Side-chain replacements in a nanobody designed against a Thermococcus DUF1292 domain-containing protein

Target sequence (possibly one domain of the protein): MFVEYIMIDGEPAKVIEIEDKYALAESARNFYILLEGSDGKHYVAVKLSKREYTLPDALKEFYDFVRV

Starting nanobody (VHH) sequence: QVQLQESGGGLVQAGGSLRLSCTTSGLTGSNVLLSWFRQAPGEEREFVGAIVTLSDVADYADSVKGRFTISRDNAKNTFYLQMNSLKTEDTAVYYCAAREFGLGPRARRHYYWGQGTQVTVSS

Backbone model:
Amino acid sequence: MFVEYIMIDGEPAKVIEIEDKYALAESARNFYILLEGSDGKHYVAVKLSKREYTLPDALKEFYDFVRV
Amino acid sequence: QVQLQESGGGLVQAGGSLRLSCTTSGLTGSNVLLSWFRQAPGEEREFVGAIVTLSDVADYADSVKGRFTISRDNAKNTFYLQMNSLKTEDTAVYYCAAREFGLGPRARRHYYWGQGTQVTVSS
């Protein structure tokens, strides 16, 4: 089973959660909240340092973001 | 302390255009979601659109896509709602809002609102 990866600033980030046009992705150093643009590409909306955020913390931030 | 102030509301004929401004102060981070909402009398507050400050990418409600555009002027701490091809259904009080993200896992996150500005579209 393969995991979807997205390149962000030249670094691979694994997509770990998707809600509608939003996604949470994880790289070696960061979590990213991504927004799908009208062009079908993902853009970084929020960047969370893994020095401060664990995965559970990032998931909470992600769901707070998508709730508008 | 975070403050938001709308301006630019008024009376406009259907088919016309209007630009709203929201001046922000007190926002400290780079991970900000800046939004426009509207509320007509007797209706629930409705999402209009938002822009993320990290990448300047905007998203819109289906009812306004192609007619409304959100932009920012970083030098003025201001973001805008350009409204084109206005319809009488666009009549509402328009609110700007801000949410900060990435302040740390223990930080409290607040929703900040402006006071609202009236937009009236006459036929």

The target site spans a strand surface around Leu35 and Tyr43 to Lys47, a loop bearing Glu52 and Tyr53, and a helix carrying Glu61, Asp64 and Phe65. The nanobody's CDR1 and CDR2 lie mainly against the strands, and CDR3 meets the helix and loop. Numbering is sequential along each chain, not by an antibody scheme. All structures and binding effects here come from computation, not experiment.

Round 1 makes D59S in CDR2, where Asp59 packs against the target's Lys21 and forms a salt bridge with it. At first look, predicted binding seems unchanged. Serine only grazes the target's Lys21 and Tyr22, suggesting that the salt bridge contributes little. The starting design remains the current lead.

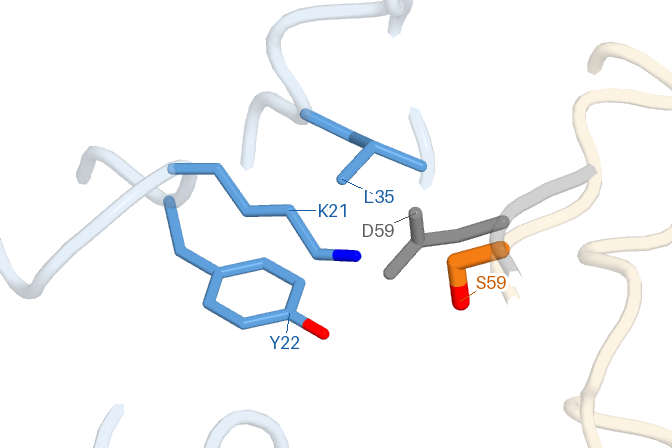
D59S near target Lys21, Tyr22 and Leu35, with the old side chain in gray, the new one in orange and target residues in blue. Here and below, any dashes link polar atoms that lie close in one sampled model; only those that persist from model to model count as bonds in the text.

Round 2 combines F101A and G102W in CDR3. Phe101 rests on the target's Val46, Glu61, Asp64 and Phe65, and the Gly102 backbone hydrogen-bonds to target Glu61. The predicted outcome is a large loss of engagement. No reliable binding arrangement emerges. Removing the ring, crowding the glycine position or both could be responsible, and the pair is dropped.

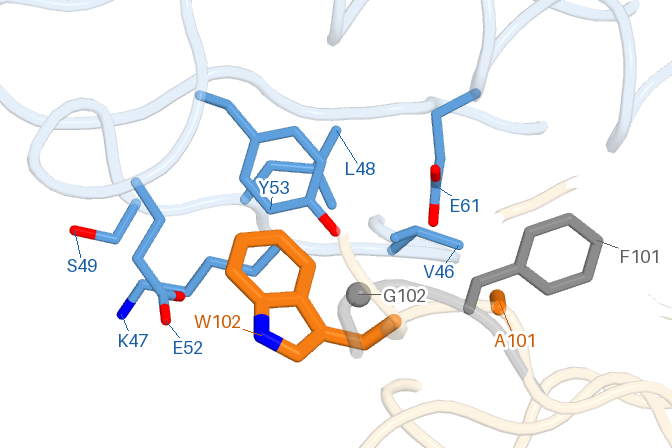
F101A and G102W laid onto the earlier design's pose, with target residues including Val46, Tyr53 and Glu61.

Round 3 makes V57T in CDR2, where Val57 packs against the target's Leu35 and Tyr43. Computed binding comes out about equal to that of the current lead, which stays. Threonine touches the same residues, probably because it shares valine's branched shape.

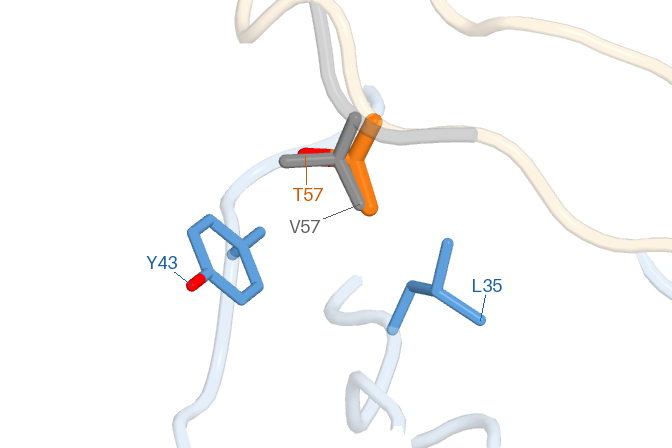
V57T beside target Leu35 and Tyr43.

Round 4 makes F101L, changing only the ring that lies between the target's Val46 and its helix. This appears to hurt predicted binding severely. The model cannot place the variant with confidence. Leucine is also hydrophobic, so the site probably needs the size or flat face of phenylalanine, which is retained.

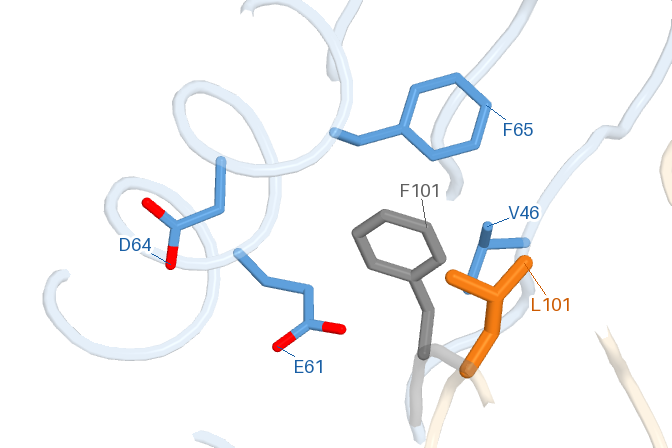
F101L among target Val46, Glu61, Asp64 and Phe65.

Round 5 makes G104T in CDR3, where the Gly104 backbone hydrogen-bonds to the target's Tyr53. The modelled result is a loss of engagement. Threonine barely reaches Tyr53 and the bond disappears, although the nanobody's Arg99 gains contact with target Val68. A side chain may disturb a loop shape that glycine permits, and the replacement is discarded.

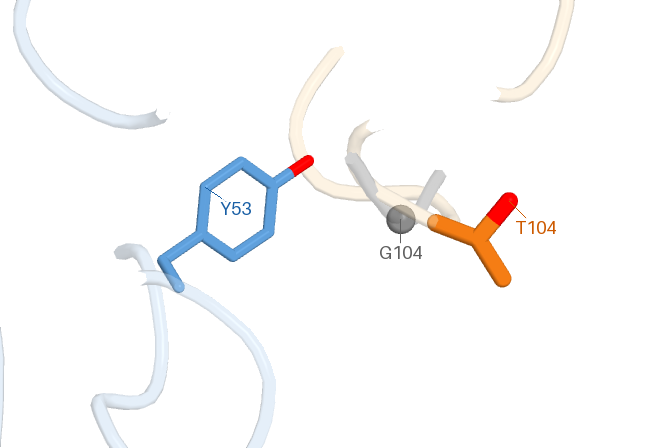
G104T next to target Tyr53.

Round 6 makes G104Q at the same glycine facing target Tyr53. Predicted binding comes out weaker than for the current lead. Glutamine preserves the backbone bond, but neighboring Leu103 loses its own bond to Tyr53. New contacts from the nanobody's Arg99 to target Val68, and a salt bridge from its Arg106 to target Asp57, evidently do not compensate. Loop shape again seems the likely issue, and glycine stays.

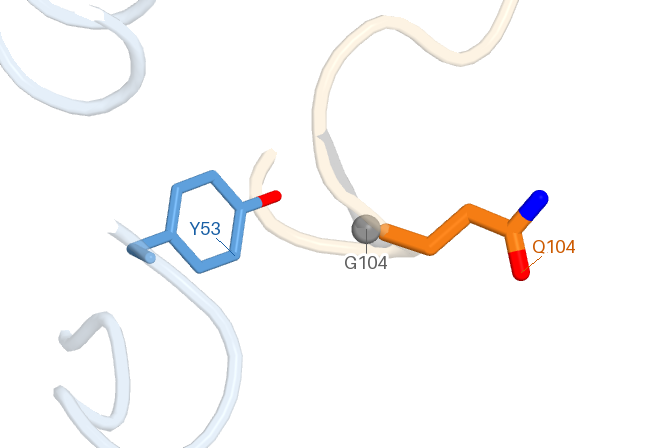
G104Q next to target Tyr53.

Round 7 pairs R99G with R109W in CDR3. Arg99 hydrogen-bonds to the backbone of target Asp64, while Arg109 forms salt bridges with target Glu61 and Asp64, close to the like-charged Lys60. The pair seems to damage predicted binding badly and is not kept. No dependable complex is obtained. Stripping polar partners from an acidic helix is a plausible cause, though neither replacement can be singled out.

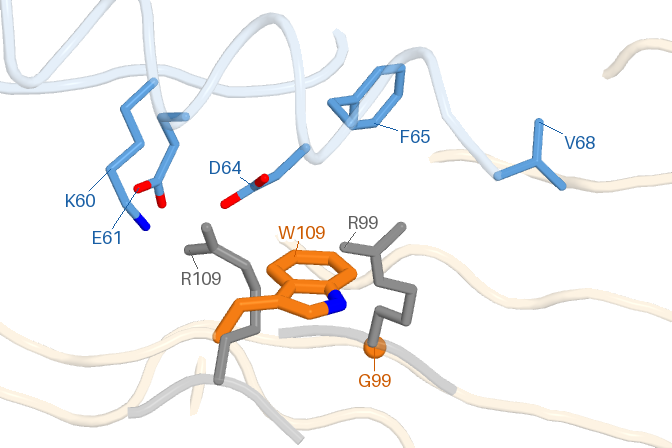
R99G and R109W laid onto the earlier design's pose, with target Lys60, Glu61, Asp64, Phe65 and Val68.

Round 8 pairs L33I in CDR1 with R99A. Leu33 packs against target Phe65, and Arg99 bonds to the target's Asp64 backbone. The computed effect on engagement is a large loss, so the current lead stands. The variant has no convincing placement. Shortening residue 99 is shared with round 7 and may matter, but isoleucine's different branching could also contribute.

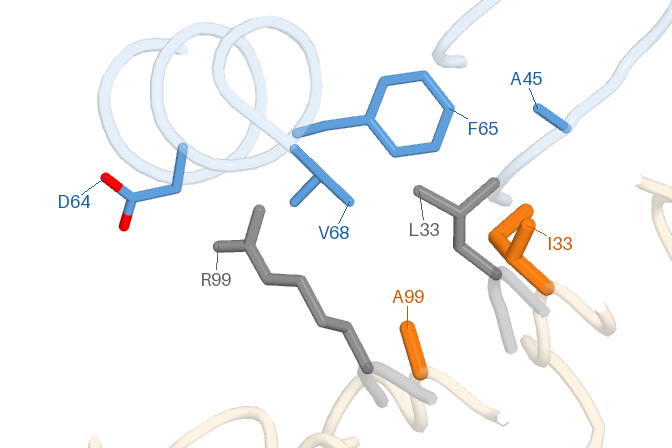
L33I and R99A near target Ala45, Asp64, Phe65 and Val68.

Round 9 combines V57Y and R99K, altering the valine on target Leu35 and Tyr43 and the arginine at the target's Asp64 backbone. Predicted binding comes out stronger, and this variant becomes the current lead. Tyr57 keeps valine's partners, extends over target Gly37 and hydrogen-bonds to the backbone of target Ser38. Lys99 forms a salt bridge with Asp64. Nearby packing also adjusts, with the nanobody's Val52 reaching target Leu35 and its Leu33 leaving target Phe65. Wider strand coverage or the charge pairing could explain the gain; their shares are unresolved.

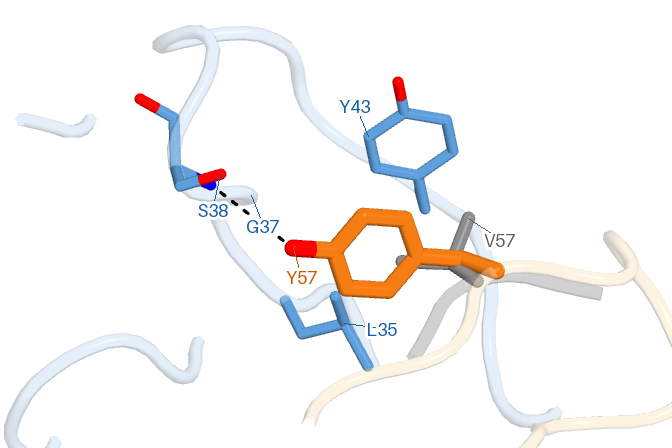
V57Y with target Leu35, Gly37, Ser38 and Tyr43.

Round 10 makes Y57D, replacing the ring that covers target Leu35, Gly37 and Tyr43 and bonds to Ser38. This seems to weaken predicted binding sharply, and tyrosine is kept. No trustworthy arrangement is found. Since valine, threonine and tyrosine are all accommodated, a negative charge against this largely nonpolar patch is the likely problem.

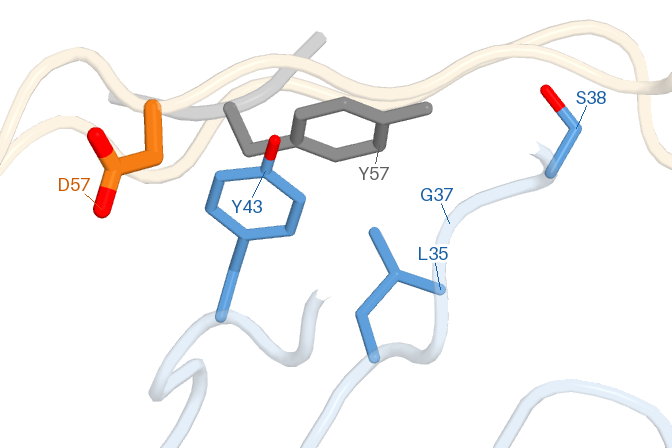
Y57D with target Leu35, Gly37, Ser38 and Tyr43.

Round 11 makes N31Q in CDR1, where Asn31 packs on target Val46 and hydrogen-bonds to the target's Lys47 backbone. The predicted outcome is improved engagement, and Gln31 joins the current lead. Glutamine preserves these interactions and also packs against Lys47, perhaps because its extra methylene gives a better reach. The nanobody's Leu33 returns to target Phe65, while its Lys99 loses the salt bridge to Asp64.

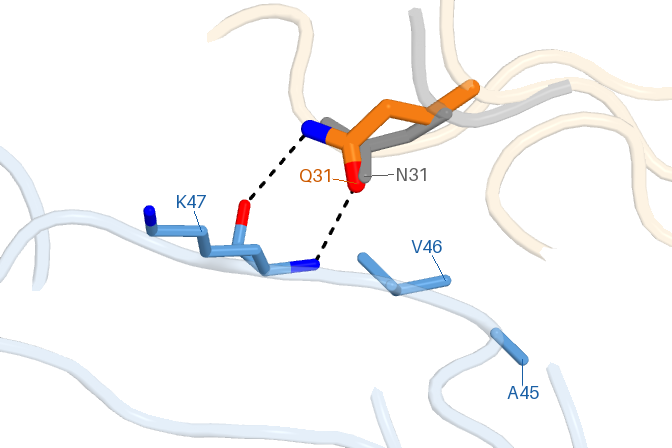
N31Q beside target Ala45, Val46 and Lys47.

Round 12 makes R109H, replacing the arginine that forms salt bridges with target Glu61 and Asp64 near Lys60. Modelled binding comes out roughly level with the current lead, so arginine stays. Histidine hydrogen-bonds to the same acids and packs on Glu61, without the like-charge approach to Lys60. Hydrogen bonding thus appears sufficient here.

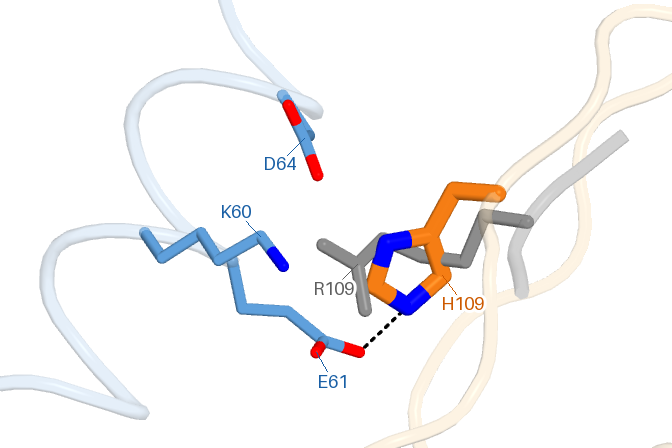
R109H with target Lys60, Glu61 and Asp64.

Round 13 combines L33T and G104W. Leu33 now packs on target Phe65 and Val68, and Gly104 bonds to target Tyr53. The pair appears to reduce predicted binding and is set aside. Threonine scarcely touches Phe65. Tryptophan packs on target Glu52, but the bond to Tyr53 is gone and the nanobody's Pro105 leaves target Glu52, Tyr53 and Asp57. Despite contacts gained elsewhere, this fits the earlier sensitivity of position 104, although L33T may share the blame.

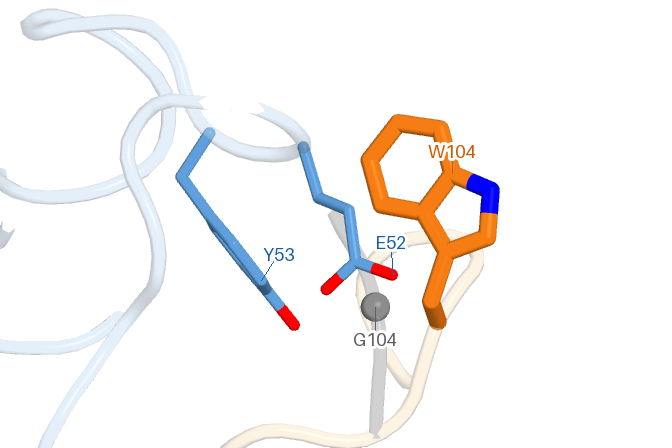
G104W beside target Glu52 and Tyr53.

Round 14 makes G29S in CDR1, where Gly29 has no persistent contact with the target. The computed result is better engagement, and Ser29 enters the current lead. Serine makes no lasting contact either, but the nanobody's framework Phe37 now packs on target Val68 and its Lys99 bonds to the target's Asp64 backbone. The contacts offer no direct explanation; serine might steady CDR1.

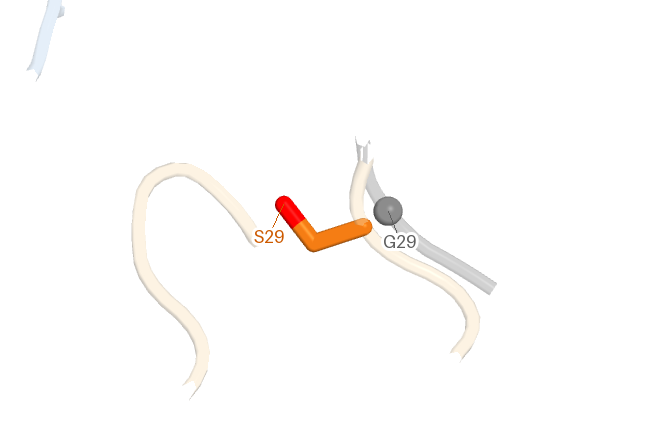
G29S, with no target residue close enough to be drawn.

Round 15 makes G102I at the glycine whose backbone bonds to target Glu61. Predicted binding comes out far weaker than for the current lead, which is retained. The complex cannot be modelled with confidence. As with tryptophan in round 2, a bulky side chain may lack room or distort the loop.

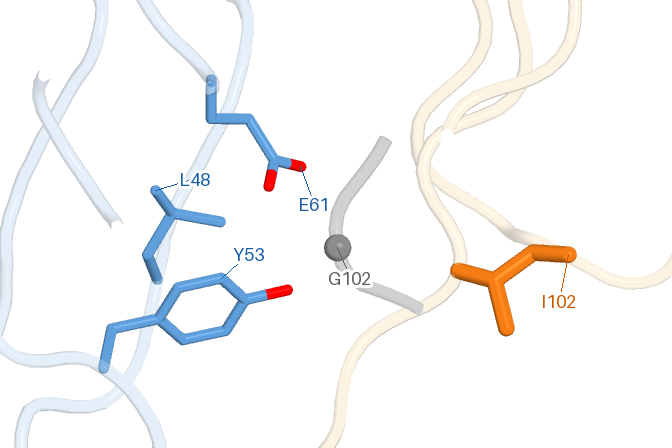
G102I laid onto the earlier design's pose, with target Leu48, Tyr53 and Glu61.

Round 16 pairs Q31E with F101K. Gln31 packs on target Val46 and bonds to the Lys47 backbone, while Phe101 spans Val46 and the target helix. The pair seems to hurt predicted binding greatly and is dropped. The nanobody shifts position, and Glu31 keeps only the backbone bond. Lys101 abandons the helix, packing on target Val46 and Leu48 and bonding to the Lys47 backbone. Loss of the ring is a likely cause given round 4, but Q31E is not tested alone.

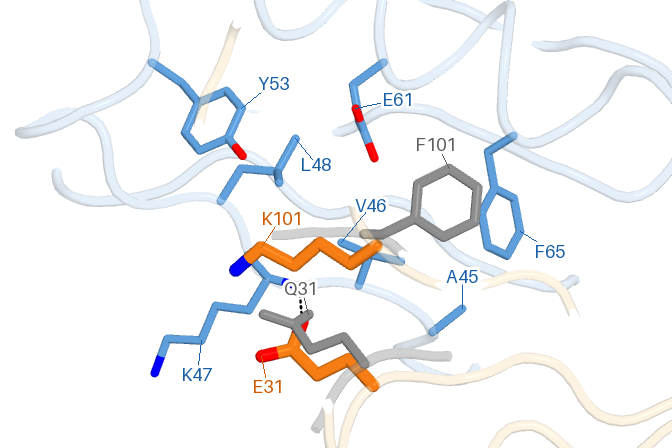
Q31E and F101K with target residues including Val46, Lys47, Leu48, Glu61 and Phe65.

The best design overall comes from round 14 and carries G29S, N31Q, V57Y and R99K. It is predicted to bind far better than the starting nanobody, with a confidently modelled interface.

Final nanobody sequence: QVQLQESGGGLVQAGGSLRLSCTTSGLTSSQVLLSWFRQAPGEEREFVGAIVTLSDYADYADSVKGRFTISRDNAKNTFYLQMNSLKTEDTAVYYCAAKEFGLGPRARRHYYWGQGTQVTVSS

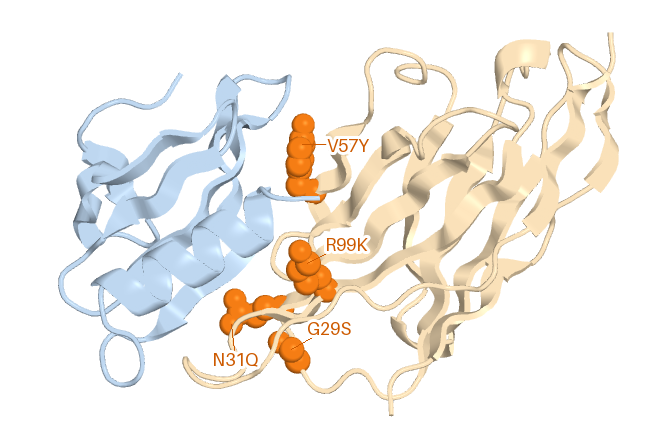
The whole final complex, with the target in pale blue, the nanobody in pale orange and side chains that differ from the start as orange spheres.

Against this target, the predictions favor phenylalanine at nanobody position 101, bridging target Val46 and the helix, with glycines at 102 and 104 whose backbones meet target Glu61 and Tyr53. Along the target strands they favor glutamine at 31 and an uncharged residue at 57, where tyrosine gains in combination with Lys99. The acidic helix appears to suit lysine or arginine at 99 and arginine or histidine at 109. Serine at 29 helps, apparently indirectly, and the salt bridge from 59 seems dispensable. Leu33, on target Phe65, is prudently retained, though never tested alone, and the CDR2 contacts from Val52, Leu54 and Ser55 remain untested. The predictions argue against losing the ring at 101, adding bulk at 102 or 104, placing aspartate at 57 and, less certainly, shortening 99.